Mutating an antibody Fv against a Sphingomonas RelE/ParE family toxin

The target was a RelE/ParE family toxin from a type II toxin-antitoxin system of Sphingomonas, possibly a single domain of the protein.

Target sequence: MTGVKIRAAARQDISDIWRYTAQTWGVAQADTYVLAIDDAIMRLARRPQSAPRCDWIRTGYRRMKAGAHYVFARVEGDRVVIIRVLHERMNLPEHLDDEDPDPSG

Starting Fv: VH: QVQLQESGPGLVAPSQSLSITCTVSGFSLTSNNVNWVRQPPGKGLEWLGMIQDGGKTHYNSALKSRLSISKDNSKSQVFLKMNSLHTDDTARYYCARMTPPSLAYWGQGTTLTVSS VL: DIVLTQSPASLSASVGETVTITCRASGNILNFLAWYQQKQGKSPQLLVYYADTLEDGVPSRFSGSGSGTQYSLKINSLQPDDFGSYYCQHGKKPPITFGGGTKLEIK

Co-folded model of the target and the binder:
């Protein structure tokens, strides 16, 4: 049965997001935000081939928005692997971080 | 459904204190943040402060010495107190529920006039 | 504290025109920016959050954009119901602040 694998880097991303949100807005808001990330992961896993592609970042990657973040994933055989959960400003980090990691708005 | 309702004294003399109550329904104060925002007549919005789900407060830096926000979770009420009122404090006062980072749910506001 | 500078302070436009309102932050707010519409005598209404995500029920002729310190709200094909005041607000962390507002009037 196809499941979801969350890579260590993505687990760390989610933990960091929780900690930042808890420190800034409170624990209840952090819990709610992480539940929204979980929901995005489940939506992505249900229909991975329908999730928006982001090949310009990495070939074969897909992404799903959750709040100010994107969940990045790829399909590996019969499962979905969650690669990273990155802030949307960083959803092109390889493009921006390599050339302009903090472009002025 | 989420609702917020402000109630206050309407008219207060200078140097007195303001107390405004925000009564909420459709959500719990133990899991949501409530903010206070005011708007002087014909002017823009000014954030006053916030009380978080756990009771931690944050205040507008310029007004911090005159403000106090508290709540009673069991009564679903949030309280704004402001000391040493000036005529410049004349404004419409709103409470709003925060869904960080934004304020999606607002009360109708209550008008405070500070006049002798 | 992060200061938001909104421009223009007022704007006249006709129904059917496209307008853009800008909001500049004194520091990087990481797309934690919201836009509000306020009609005369009413409470503010959330239009956009996270810089570019529309609140449910907001018409698609509204769009937000920007990053870092520079943000914009664009309104395509203005309708009579769109006239009023607009405010940006940062939500990176407390204290939160609002821009000074933009009054959009019918020409």

The site comprised a helical stretch from Y20 to Y33, with a turn at G26, and a strand-and-loop patch that included K65, G67, A68, H87, E88 and R89. Numbering runs sequentially along each chain, and binder residues are labelled VH or VL. Nothing was measured in the lab: all structures and outcomes were computed. Each candidate was built on the best design so far, called the reference, and compared with it.

Per the model, VH H58N/P100E probably raised affinity. In CDR-H3, VH P100 had rested against target W25 and Q29, whereas the glutamate hydrogen-bonded to Q29 through its backbone. VH H58 had only grazed target T24, and the asparagine made no lasting contact. Removing a rigid proline may have let the loop settle differently, since VH P101 now met target W25 and CDR-H2 gained hydrogen bonds to the backbone of target Q23 and G26, although VH S31 and VL L30 lost theirs. This candidate became the reference.

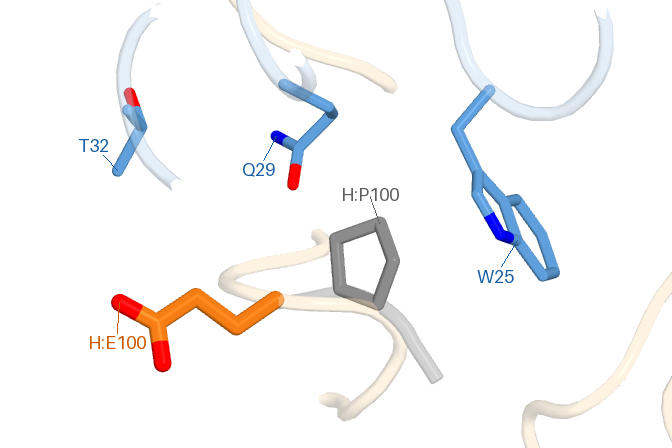
VH P100E near target W25, Q29 and T32, with the old side chain gray, the new one orange and target residues blue. The close-ups each come from a single predicted structure, whose polar contacts are dashed; some don't hold up in repeat predictions, and the text doesn't count them.

Compared with the reference, VH P101F with VL K93T showed a predicted gain in affinity. The proline in CDR-H3 had reached only target W25, but phenylalanine lay against T21, W25 and Y33. VL 93 skimmed target Y20, T24 and W25 before and after. A flat, nonpolar ring among target aromatics is the likelier explanation, and it apparently outweighed the loss of backbone hydrogen bonds from VH E100 and VL K92. Both mutations were carried forward.

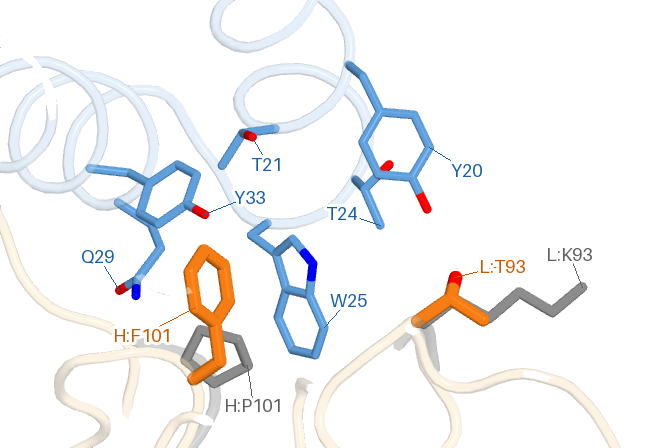
VH P101F and VL K93T with target Y20, T21, T24, W25, Q29 and Y33.

There was reason to expect that VL D52T/T93I left binding about as strong as before. Threonine gave up the CDR-L2 salt bridge to target K65, while isoleucine remained at the fringe of the interface. The salt bridge may have been dispensable, unless the two mutations offset each other. The reference was unchanged.

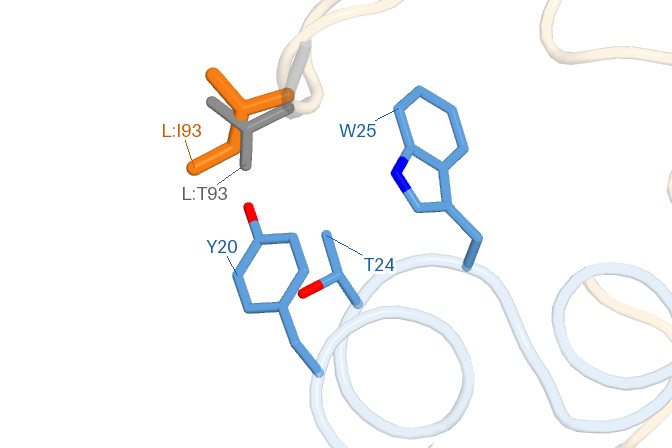
VL T93I beside target Y20, T24 and W25.

Against the target, the VL G91Y/T93S form was predicted to perform much worse than the reference. Tyrosine pressed on target W25, which the CDR-L3 glycine had hardly reached, and serine made only glancing contacts. Elsewhere, VH K56 lost its hydrogen bond to target Q23 and the CDR-L1 contacts rearranged, suggesting that the added bulk displaced its neighbours.

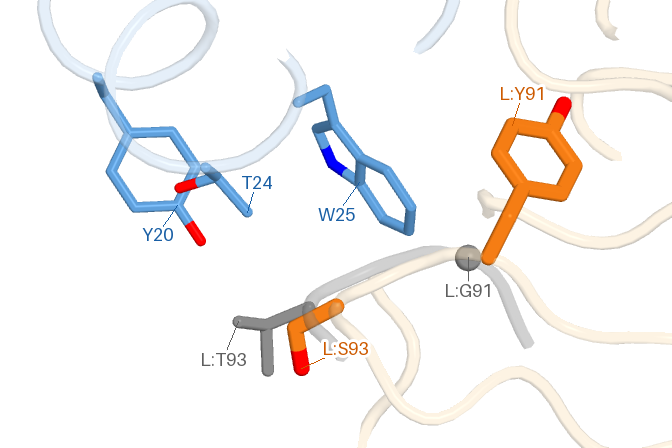
VL G91Y/T93S with target Y20, T24 and W25.

Once VH D53W and VL I96Y were introduced, the Fv became a far weaker binder in the prediction. The CDR-H2 aspartate had hydrogen-bonded to the backbone of target A28, and the CDR-L3 isoleucine had leaned on target W25. The variant could not be placed reliably, so crowding by the larger rings is only a guess.

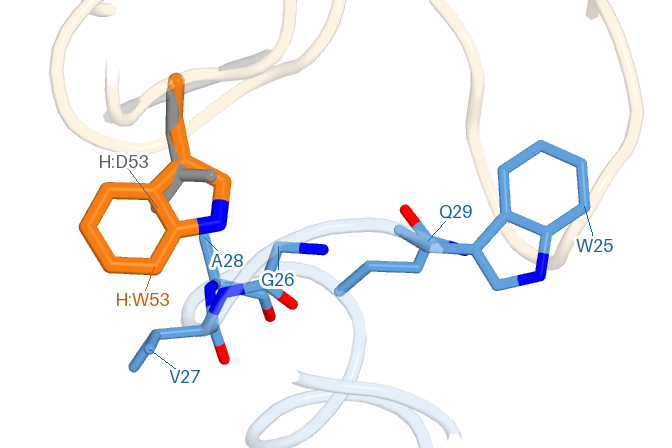
VH D53W, laid onto the earlier pose, near target W25 to Q29.

The model indicated that VL N28T/D52E probably lowered affinity sharply. VL N28 lost its faint contact with target R89, and the longer acid at VL 52 made no salt bridge to target K65. The pose shifted, breaking contacts with target H87 and T24 as well. Since threonine had been tolerated at VL 52, the missing salt bridge alone seems an insufficient explanation.

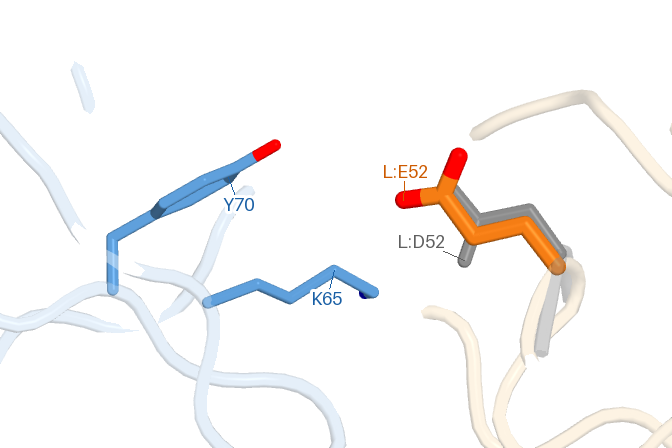
VL D52E near target K65 and Y70.

Relative to the reference, VH F101H with VL T93H showed a large computed loss of affinity. No dependable pose emerged. Histidine is smaller and more polar than phenylalanine and may have been a poor partner for target T21, W25 and Y33, though the histidine at the peripheral VL 93 could also have contributed.

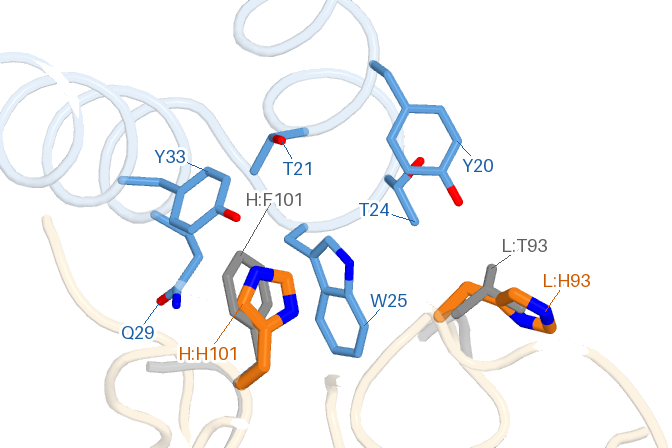
VH F101H and VL T93H, laid onto the earlier pose, with target Y20, T21, T24, W25, Q29 and Y33.

VH Q52T with VL Y50S was expected to weaken binding. The glutamine had hydrogen-bonded to the backbone of target T24 and G26 while lying against W25, but threonine only met G26. Serine at VL 50 kept the backbone hydrogen bond to target K65 and the contact with G67, but lost Y33 and A68. Both replacements probably lacked reach.

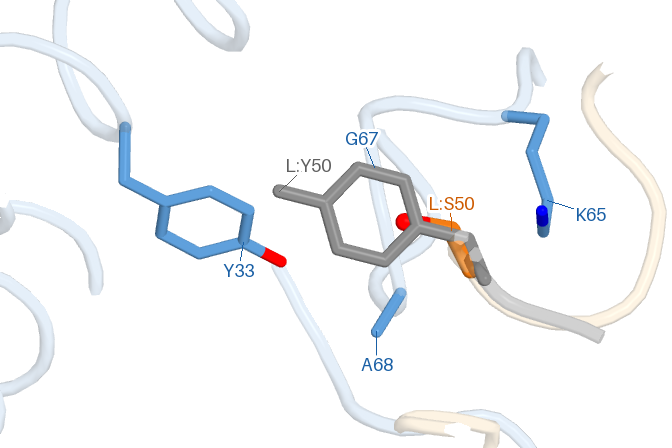
VL Y50S with target Y33, K65, G67 and A68.

The VH K56S/VL I96Y form fared much worse than the reference in the model. It removed the lysine that hydrogen-bonded to the backbone of target Q23 and the isoleucine beside target W25, and its placement was uncertain. Both candidates with VL I96Y behaved this way, hinting at limited room there, although neither tested it alone.

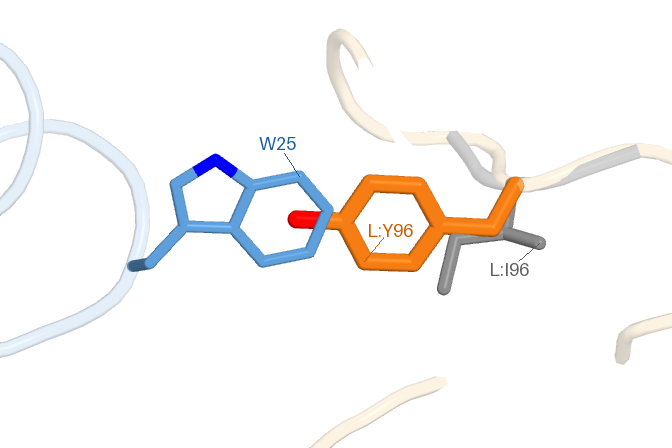
VL I96Y, laid onto the earlier pose, beside target W25.

With VH D53S/F101Y in place, the Fv became a much weaker predicted binder. Serine lost the hydrogen bond to target A28. Tyrosine kept the phenylalanine's contacts, added target Q29 and hydrogen-bonded to target T21. Those additions did not rescue the candidate, so either the aspartate mattered more or the hydroxyl was costly to bury.

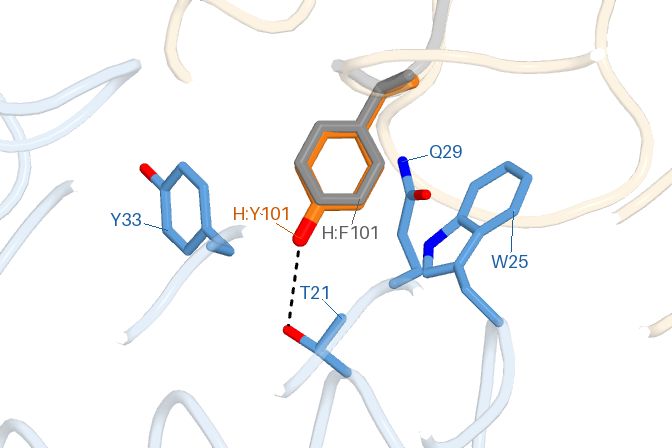
VH F101Y among target T21, W25, Q29 and Y33.

According to the model, VH S31W/T99I probably cut affinity severely. Like the residues they replaced, the tryptophan in CDR-H1 only brushed target A28 and the isoleucine in CDR-H3 only brushed target Q29. VL contacts with target K65, A68 and H87 disappeared, a distant effect that the local contacts do not explain.

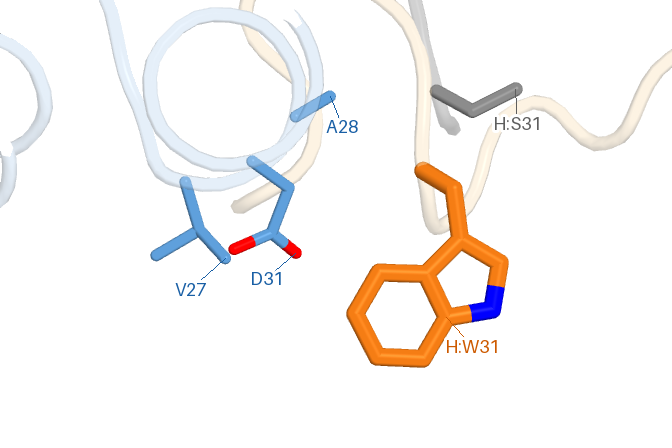
VH S31W near target V27, A28 and D31.

Set against the reference, VH N33S with VL F32Y showed a steep drop in predicted affinity. Tyrosine met target A68 and H87 just as phenylalanine had, but the short serine lost the asparagine's hydrogen bond to the backbone of target W25. That lost bond is the more visible suspect.

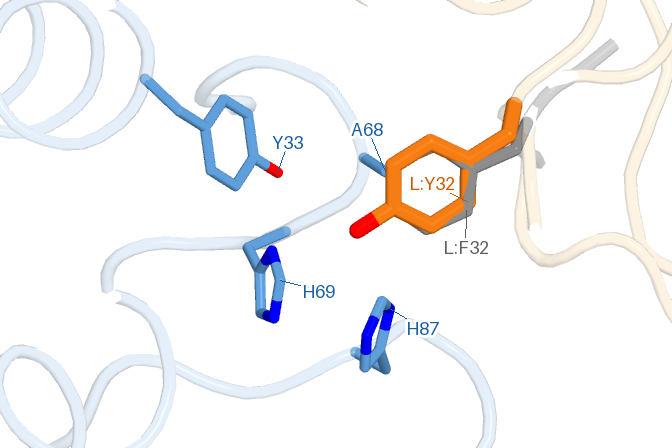
VL F32Y with target Y33, A68, H69 and H87.

There were grounds to expect that VH D53I with VL T93A made binding far weaker. Alanine kept the light contacts of VL 93. Isoleucine still lay against target A28, but its side chain cannot hydrogen-bond. Every replacement of VH D53 had come with a large predicted loss, suggesting that this backbone site needs a well-placed polar partner.

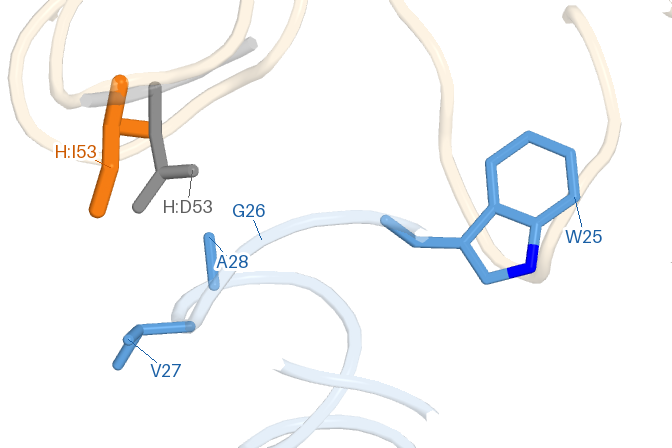
VH D53I beside target W25, G26, V27 and A28.

The VL L30E/N31G form was predicted to outperform the reference. In CDR-L1, glutamate lay against target H87 as leucine had, while glycine largely gave up the asparagine's contact with target A68. VL K92 regained its backbone hydrogen bond to target Y20, and VL F32 left H87. An acid may suit the neighbourhood of target H87 and R89, and glycine may relax the loop, but the contacts do not settle the cause. This became the reference.

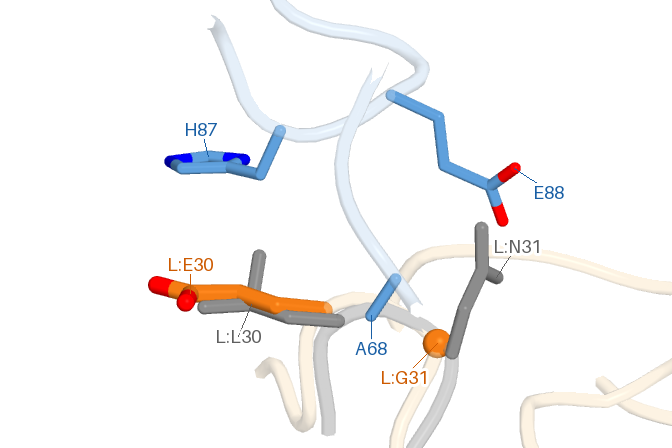
VL L30E/N31G with target A68, H87 and E88.

Once VH F101N and VL G91R were introduced, the modelled binder became far weaker. It had no trustworthy pose. Asparagine removed the ring that spanned target T21, W25 and Y33, and arginine put bulk and charge near target W25. Either could have been responsible.

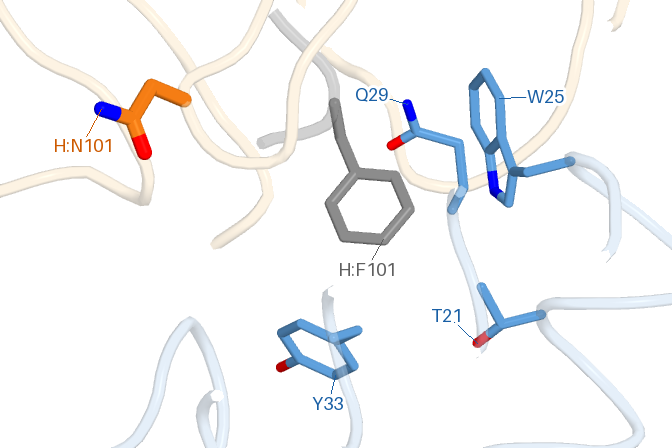
VH F101N, laid onto the earlier pose, among target T21, W25, Q29 and Y33.

Per the model, VH Q52I with VL D52E probably reduced affinity. This time the glutamate kept the salt bridge to target K65. Isoleucine rested on target W25 and G26 but lost the glutamine's hydrogen bonds to the target backbone, as threonine had. Their loss plausibly outweighed new contacts with target Q29 and R89.

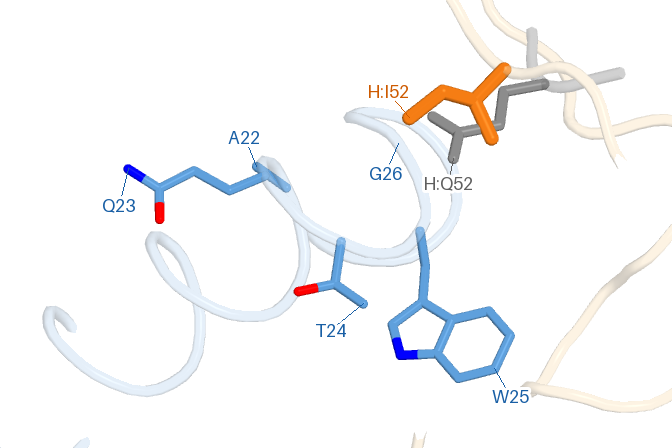
VH Q52I beside target A22 to G26.

The best design overall carried VH H58N/P100E/P101F and VL L30E/N31G/K93T. It was predicted to bind far better than the starting Fv, with a confidently modelled interface.

Final Fv: VH: QVQLQESGPGLVAPSQSLSITCTVSGFSLTSNNVNWVRQPPGKGLEWLGMIQDGGKTNYNSALKSRLSISKDNSKSQVFLKMNSLHTDDTARYYCARMTEFSLAYWGQGTTLTVSS VL: DIVLTQSPASLSASVGETVTITCRASGNIEGFLAWYQQKQGKSPQLLVYYADTLEDGVPSRFSGSGSGTQYSLKINSLQPDDFGSYYCQHGKTPPITFGGGTKLEIK

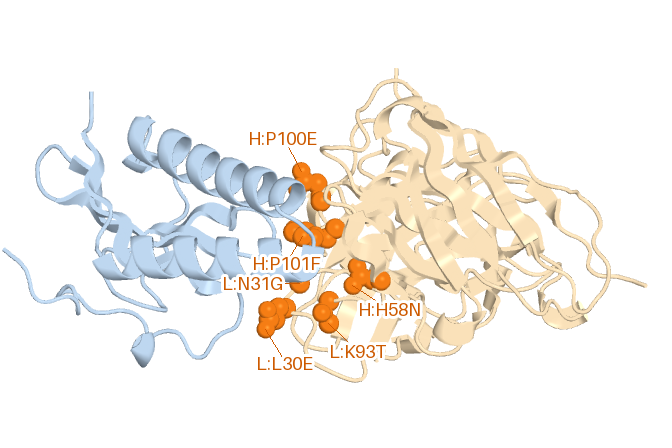
The final complex, with the target pale blue, the binder pale orange and side chains that differ from the start as orange spheres.

Because mutations always came in pairs, lessons about single positions are inferences. The predictions favored surrounding target W25 with nonpolar side chains: VH M50, M98 and F101, and VL P94 and I96. Phenylalanine, which also reached target T21 and Y33, was preferred at VH 101 over more polar residues. The target backbone from Q23 to A28 called for polar side chains of the right reach, supplied by VH N33, Q52, D53 and K56.

On the second patch, the predictions favored aromatics at VL 32 and 50 against target A68, G67 and Y33, and glutamate followed by glycine at VL 30 and 31, near target H87. The salt bridge from VL D52 to target K65 appeared optional. They disfavored bulky residues at VL 91 and 96, extra bulk at VH 31 and 99, glutamate at VL 52, and shortening or making nonpolar the VH side chains that hydrogen-bond to the target backbone.